# Designing a helical minibinder against a swivel-domain surface with a tryptophan, a serine-glycine stretch and a charged loop

The target is the aconitase X swivel domain-containing protein from Micrococcales, and the binder is a 64-residue helical minibinder. The site poses a mixed chemical problem. An exposed tryptophan and a patch of aliphatic side chains call for greasy partners, but between and beside them lie small serines and glycines, a histidine, and a loop carrying both an acid and a lysine. A binder has to cover the greasy parts without leaving the polar ones unsatisfied.

Everything below, structures and outcomes alike, is computed by a model rather than measured, so whether any of these designs really binds is unknown. The reference is the best-ranked design so far; each candidate is built from it and compared with it.

Target sequence: MTVVSGHGRVLVGGKAEGEVLRCTQAISGWGGIDPKTGAIVETRHPQRGSVLTGKILVIPGAKGSSGWSGQFHIAKVLGTQPAAIITSSMNSKLALGLQVLGVPALIEVDDRVHAALQDGARARIDDGRVKVWVQGEETGDDDV

Starting binder sequence: MKKTLEEYKEEVYKKYDTAKSLEELEDFLEDFFEEVKETIPNPEDLVALFYFMKEMHKKFQELQ

The two are predicted to dock like this:
Amino acid sequence: MTVVSGHGRVLVGGKAEGEVLRCTQAISGWGGIDPKTGAIVETRHPQRGSVLTGKILVIPGAKGSSGWSGQFHIAKVLGTQPAAIITSSMNSKLALGLQVLGVPALIEVDDRVHAALQDGARARIDDGRVKVWVQGEETGDDDV
Amino acid sequence: MKKTLEEYKEEVYKKYDTAKSLEELEDFLEDFFEEVKETIPNPEDLVALFYFMKEMHKKFQELQ
């Protein structure tokens, strides 16, 4: 177990902790997520079927179109939202959605930390501070 | 405005039926939801409307 620490630029402040759900492809607003289930439903997406509820969602950004504000509003109403969002890019539609959602959100996370944010890792966000507990080769003595 | 859930769905369907591109429909849906989300007090109705909007978007997209 390896701990990687660093920073990102705060879009929405706050604290969150959870399992990382890493998306290597962007998600669209209208067709990408099912707010009732919290599942990624984007056609041909590597994480299709994965549930993002309560996780640290790591995405490259929004794919094209609108729908983020409404989608996140409904997810919040239903309690299926992620614990936090880390994105590599931003557009105005995703930005509006993040404000509506109100969970911690970061952009421009340090490269080392971003590389560590892989599926099954655990992460903690405290405003702009990020810690990642990396799943990987276990040595048994990394606890020190 | 005191519209029923079904009246809101009818507005969405009319746009679905008349929009000339996916972008036009998407722009309408975003603006429409932002306008009505504060008007519909019942969460179940708001969720139902949003899912109708998602259905119309999906159907339009499949026709492209």

In the starting model, binder helix 2 lays E26 and L29 against the target's W30, E30 beside S66 and G67, F33 on G70, H73 and I74, and K37 on H73. Helix 3 places L46 and V47 on the aliphatic patch, F50 between W30 and I74, Y51 at the D34–K36 loop, and M53, K54 and H57 around W30.

## L29I, E34R and Y51F

The first candidate makes three substitutions. In the reference, L29 packs on the target's W30, E34 hydrogen-bonds to S69, and Y51 hydrogen-bonds to D34 and to the backbone of K36 while packing along D34, P35 and K36.

Predicted binding is strongly reduced, and the reference stays. The model no longer settles on a reliable placement, so there are no new contacts to read. Y51F removes a hydroxyl from a polar loop, a plausible cause, but three changes at once cannot be separated.

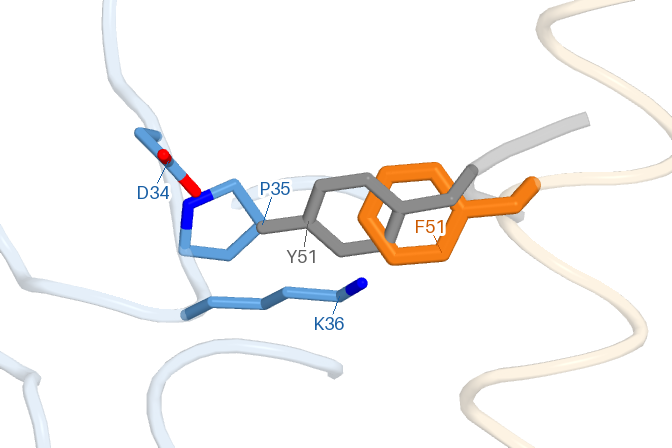
Close-up of Y51F, with the old side chain in gray, the new one in orange and the target's D34, P35 and K36 in blue. The close-ups each come from a single predicted structure, whose polar contacts are dashed; a bond that most other predictions lack is treated as absent in the text.

## F33Y

F33 sits mid-helix 2, its ring against the target's G70, H73 and I74. This substitution keeps the ring and adds a hydroxyl.

Predicted binding is essentially unchanged, and the reference is kept. Y33 holds all three packing contacts and adds a hydrogen bond to H73. The extra bond brings no visible gain in rank; perhaps it only repays the cost of burying a polar group.

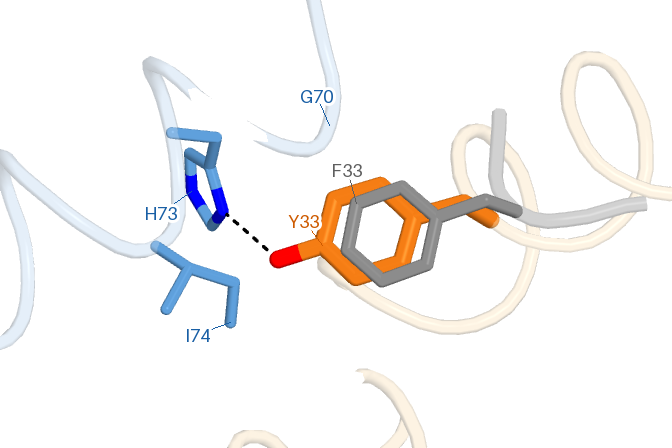
Close-up of F33Y beside the target's G70, H73 and I74.

## Y51F on its own

Here the tyrosine at the D34–K36 loop is changed with nothing else touched. Only the hydroxyl goes; the aromatic ring remains.

The candidate ranks far lower, and the reference is retained. Again the model finds no dependable pose. Because this is a single substitution, the loss can be assigned to it: the likely reason is that phenylalanine cannot make the hydrogen bonds to D34 and the K36 backbone.

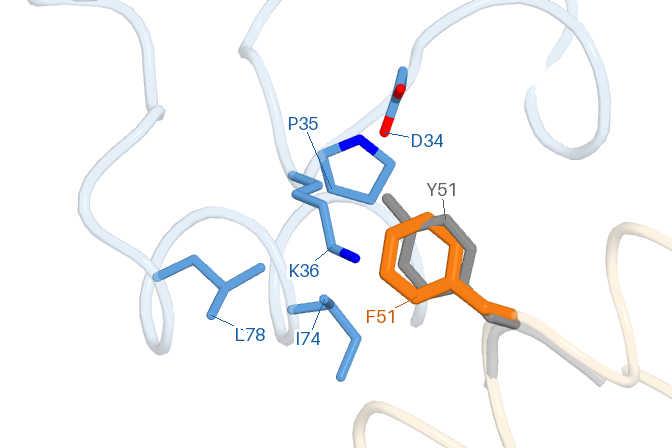
Close-up of Y51F with the target's D34, P35, K36, I74 and L78.

## F50P and Y51W

F50, in helix 3, packs on the target's W30, G70, Q71 and I74, next door to Y51 and its loop contacts. This candidate puts proline at the first position and tryptophan at the second.

It is predicted to weaken binding severely, so the reference stands. No trustworthy interface is modelled. Proline fits poorly in the middle of a helix, which probably contributes, though the pair does not show how much each change costs.

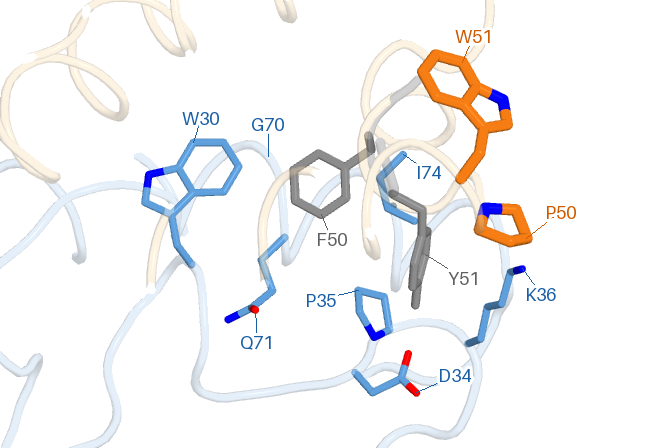
Close-up of F50P and Y51W, the variant laid onto the earlier design's pose, with the target's W30, D34, P35, K36, G70, Q71 and I74.

## F33Y, E34R and H57M

F33Y returns, now with E34R, which replaces the hydrogen-bonding partner of the target's S69, and H57M, which changes a residue packed on W30 near the end of the interface.

Affinity is expected to be reduced, and the reference does not move. Y33 makes the same contacts as before, including the bond to H73, and M57 still covers W30. R34, however, gives up S69 for little more than a graze against L96, and L46 loses its packing on I74. Since F33Y alone was neutral, suspicion falls on the other two, with the lost S69 contact a reasonable candidate.

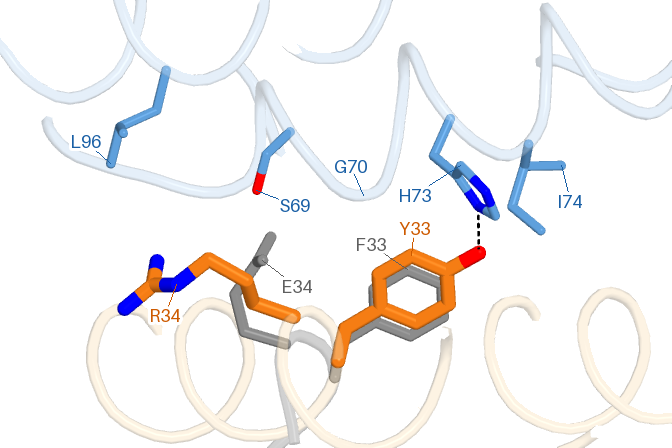
Close-up of F33Y and E34R with the target's S69, G70, H73, I74 and L96.

## V47L and Y51D

V47 packs on the target's I74 and L78 from helix 3. This candidate lengthens it to leucine and swaps Y51 for aspartate.

Predicted binding falls a long way, leaving the reference in place, and the modelled pose is unreliable. An aspartate facing the target's D34 would set two negative charges near each other, a likely problem. V47L cannot be judged in this company.

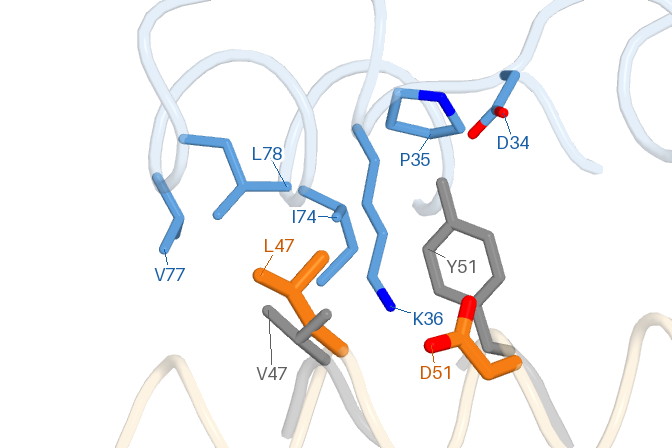
Close-up of V47L and Y51D, the variant laid onto the earlier design's pose, with the target's D34, P35, K36, I74, V77 and L78.

## E30M, Y51F and K54R

E30 packs on the target's S66 and its side chain hydrogen-bonds to the G67 backbone. K54's side chain does the same with the backbones of W30 and I33. Both are replaced here, along with Y51.

The candidate ranks far below the reference, which is kept, and no firm contacts can be listed. Y51F is enough to account for this, having produced a loss of similar size by itself, so E30M and K54R remain untested in effect.

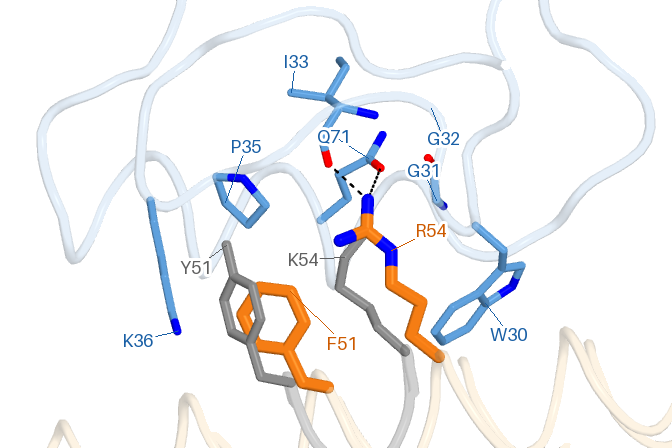
Close-up of K54R and Y51F with the target's W30, G31, G32, I33, P35, K36 and Q71.

## L29R and M53F

L29 and M53 approach the target's W30 from different helices, both as greasy neighbors. One becomes a charged arginine, the other a larger aromatic.

This is predicted to weaken binding greatly; the reference remains. The model offers no confident arrangement. Placing a charge where leucine covered a tryptophan is one plausible reason, but M53F may share the blame.

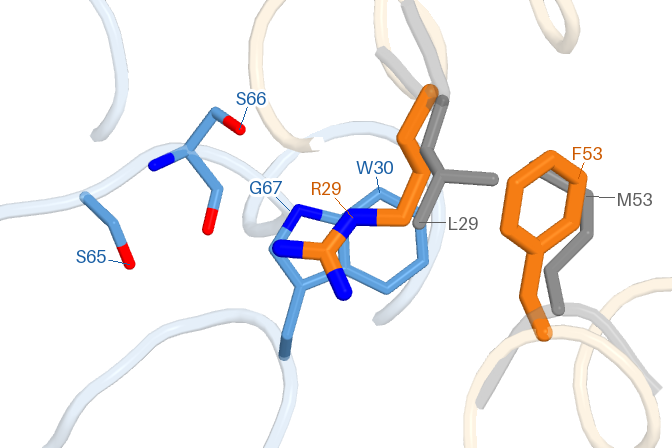
Close-up of L29R and M53F, the variant laid onto the earlier design's pose, with the target's W30, S65, S66 and G67.

## L25F, F33Y and K54L

L25 lies on helix 2 without a steady contact to the target. F33 packs on G70, H73 and I74, and K54 hydrogen-bonds to the backbones of W30 and I33. All three are substituted.

Predicted binding is improved, and this candidate becomes the new reference. F25 still makes no steady contact. Y33 bonds to H73 but no longer packs on I74. L54 trades its backbone bonds for packing on W30 and G31, while E30 gains contact with W30, F50 shifts from W30 to P35, and M53 leaves W30. Greasy leucine against tryptophan is a sensible match, but the gain belongs to the set.

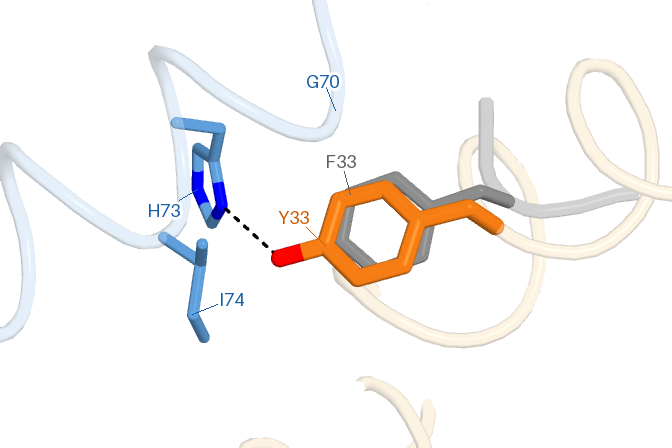
Close-up of F33Y with the target's G70, H73 and I74.

## E34S, Y51E and H57M

In the new reference, E34 contacts S69, Y51 keeps its bonds to D34 and the K36 backbone, and H57 packs on W30. This candidate changes all three.

Affinity is expected to drop sharply, so the reference is unchanged. This time the interface can be read. E51 forms a salt bridge with the target's K36 but loses D34 and P35, S34 makes no steady contact, and M57 still packs on W30. F50 and M53 return to W30, while E30 leaves it. One salt bridge apparently does not make up for the rest, perhaps because E51 also brings a negative charge close to D34.

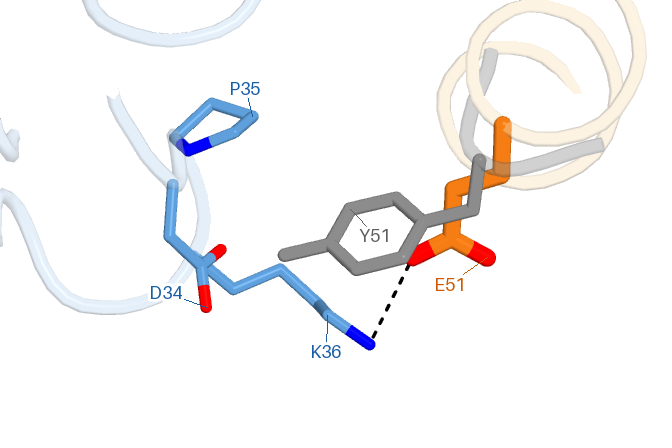
Close-up of Y51E with the target's D34, P35 and K36.

## F50A and H57F

F50 now packs on the target's P35, G70, Q71 and I74, and H57 on W30. Alanine strips the first down to a stub; phenylalanine makes the second fully greasy.

The candidate ranks much lower, and the reference holds. Its pose is not resolved with any confidence. Losing a large aromatic ring from the middle of the interface is the simplest explanation, though H57F is not excluded.

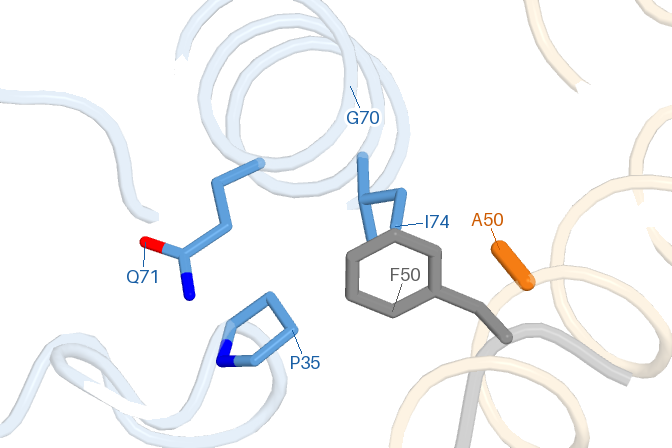
Close-up of F50A with the target's P35, G70, Q71 and I74.

## F50Y

The same central position is now changed alone, keeping the ring and adding a hydroxyl.

This substitution is predicted to strengthen binding, and it is carried forward into a new reference. Y50 still packs on P35, G70 and I74, but its contact with Q71 is gone. The listed contacts do not explain the improvement; they show only that the ring's main packing survives.

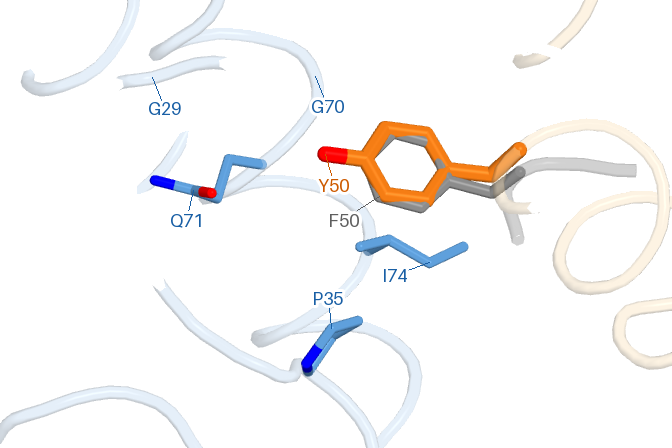
Close-up of F50Y with the target's G29, P35, G70, Q71 and I74.

## V47M and Y51W

V47 packs on I74 and L78; Y51 serves the D34–K36 loop. Methionine gives the first a longer reach, and tryptophan gives the second a larger ring without the tyrosine hydroxyl.

Predicted binding is reduced, so the reference stays. M47 holds I74 and L78 and spreads onto P35 and K36, yet W51 has no steady contact at all. The loss of Y51's bonds probably outweighs the extra packing.

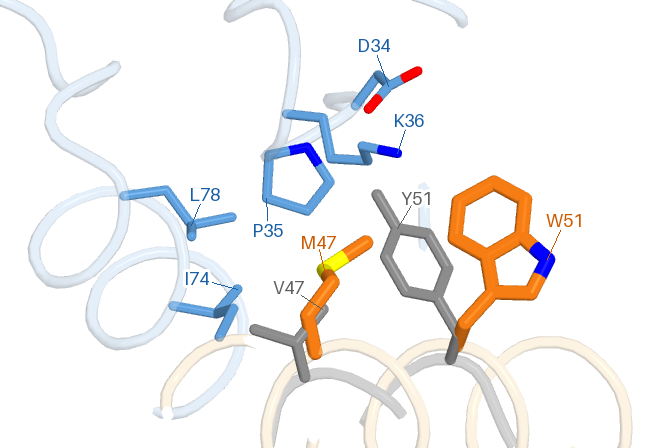
Close-up of V47M and Y51W with the target's D34, P35, K36, I74 and L78.

## E34L and P43K

E34 hydrogen-bonds to the target's S69. P43, at the start of helix 3, only just reaches V77. Leucine and lysine replace them.

The candidate ranks higher and becomes the reference. L34 packs on S69 in place of the hydrogen bond, and K43 lies against V77. Y33 regains I74, while V47 lets go of it. Lysine's long chain can cover more of a greasy valine, which may help, but the two substitutions are not separated.

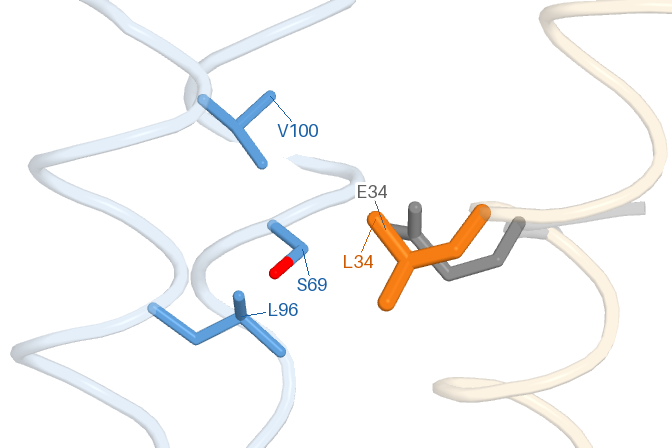
Close-up of E34L with the target's S69, L96 and V100.

## L46F, Y50R and Y51F

Three neighbors on helix 3 change together: L46, which packs on I74; Y50, which packs on G70, Q71 and I74; and Y51, bonded to D34 and the K36 backbone.

Predicted binding is heavily reduced, and the reference is kept. F46 spreads over H73, I74 and V77, R50 touches W30, G70 and I74, and F51 packs on P35, K36 and L78. V47 returns to I74, but E30 loses G67, Y33 loses I74 and L34 loses S69. Plenty of packing remains, so the missing tyrosine hydrogen bonds are a likely part of the cost.

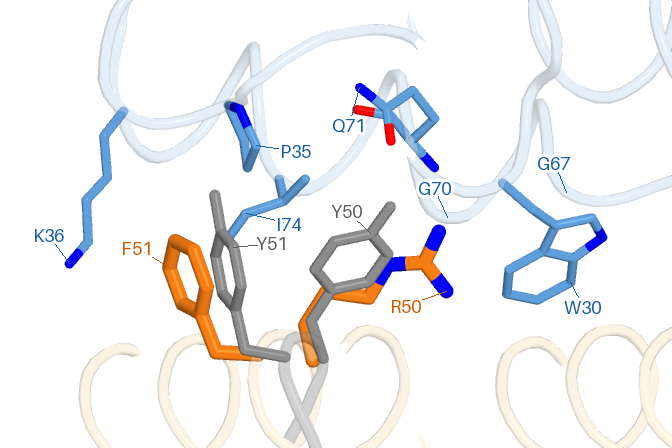
Close-up of Y50R and Y51F with the target's W30, P35, K36, G67, G70, Q71 and I74.

## E26K, E30M and L46Q

E26 packs on W30, E30 packs on S66 and G67 with a side-chain bond to the G67 backbone, and L46 packs on I74. The candidate reverses one charge, removes another and makes the leucine polar.

It is predicted to bind far more weakly, and the reference stands. K26 stays on W30, and M30 covers W30, S66 and G67 without the hydrogen bond. Q46 has only faint contact with H73, I74 and V77. M53 and H57 gain contact with W30, but Y33 no longer packs on H73 and L54 leaves G31. A polar glutamine suits an aliphatic patch poorly, one probable factor among three.

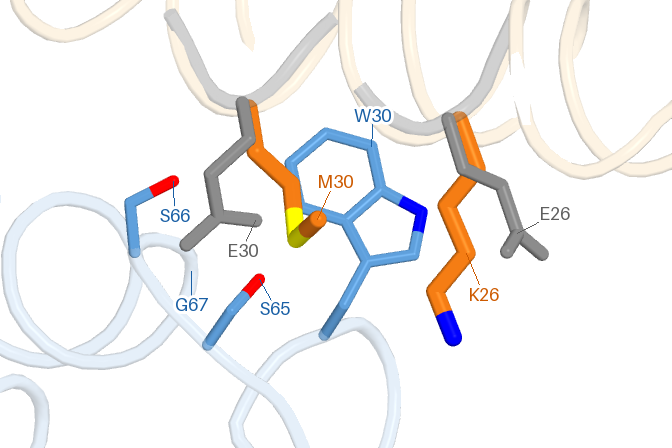
Close-up of E30M and E26K, the old binder laid onto the new pose, with the target's W30, S65, S66 and G67.

## K37M and F52Y

K37 packs on the target's H73 from the end of helix 2. F52 makes no steady contact. Methionine and tyrosine take their places.

Predicted binding is about level with the reference, which is therefore not replaced. M37 keeps H73 and adds V100, Y52 still touches nothing steadily, and E30 loses its packing on G67. Either long, flexible side chain seems able to cover H73.

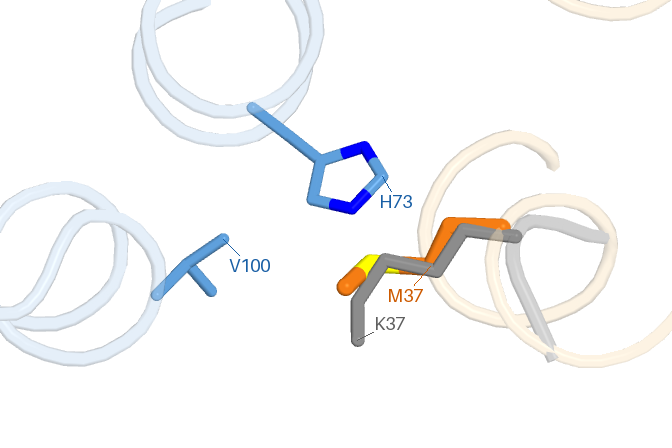
Close-up of K37M with the target's H73 and V100.

## E26A, E30M and K37R

The last candidate shortens E26, on W30; replaces E30, on S66 and G67, with methionine again; and exchanges K37, on H73, for arginine.

It ranks lower, and the reference survives. A26 still touches W30, M30 spreads across W30, S66, G67, S69 and G70, and R37 adds a hydrogen bond to H73. D27 gains a salt bridge with the target's K93, and V47 regains I74. Against this, Y33 loses I74, Y51 loses its bond to the K36 backbone, and E30's bond to G67 is gone. Those lost polar contacts may explain the drop, but the changes are not isolated.

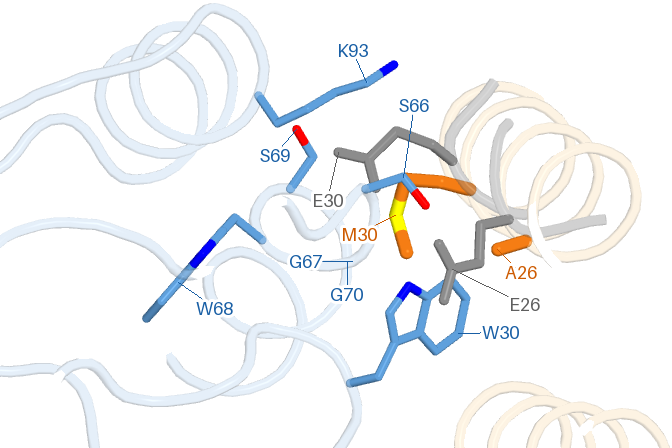
Close-up of E30M and E26A with the target's W30, S66, G67, W68, S69, G70 and K93.

## The best design

The best design is therefore the one that took in L25F, F33Y and K54L, then F50Y, then E34L and P43K. It is predicted to bind far better than the starting binder, with a confidently modelled interface.

Final binder sequence: MKKTLEEYKEEVYKKYDTAKSLEEFEDFLEDFYLEVKETIPNKEDLVALYYFMLEMHKKFQELQ

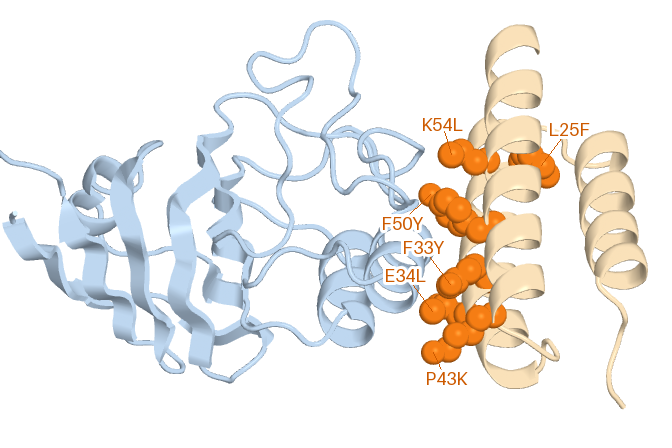
The whole final complex, with the target in pale blue, the binder in pale orange and the side chains that differ from the start as orange spheres.

## What this target wants from a binder

The predictions favor, above all, a tyrosine at binder position 51, facing the target's D34–K36 loop. Phenylalanine alone costs a great deal there, and every candidate with phenylalanine, tryptophan, aspartate or glutamate at that position ranks lower. The position appears to need both a ring and a hydroxyl.

Position 50 favors a large aromatic over G70 and I74. Tyrosine beats phenylalanine in a clean comparison, while proline, alanine and arginine all appear in much weaker candidates, each with other changes. At position 33, phenylalanine and tyrosine are predicted to be interchangeable on H73.

Around W30, the predictions favor greasy partners: leucine at 29, and leucine at 54 as part of an improved set. Arginine at 29 is best avoided, though it was tried only alongside M53F. Leucine at 46 suits the aliphatic patch by I74; glutamine and phenylalanine there both came in weaker combinations.

Near the serines and glycines, keeping E30 with its bond to the G67 backbone looks prudent, since methionine there never accompanied a gain, though it was never tested alone. Leucine at 34 and lysine at 43 are favored as a pair. Position 37 tolerates lysine or methionine over H73.

The broader lesson is that added contacts do not guarantee a better prediction. On this surface, extra packing or a new salt bridge did not rescue candidates that gave up the tyrosine at the charged loop.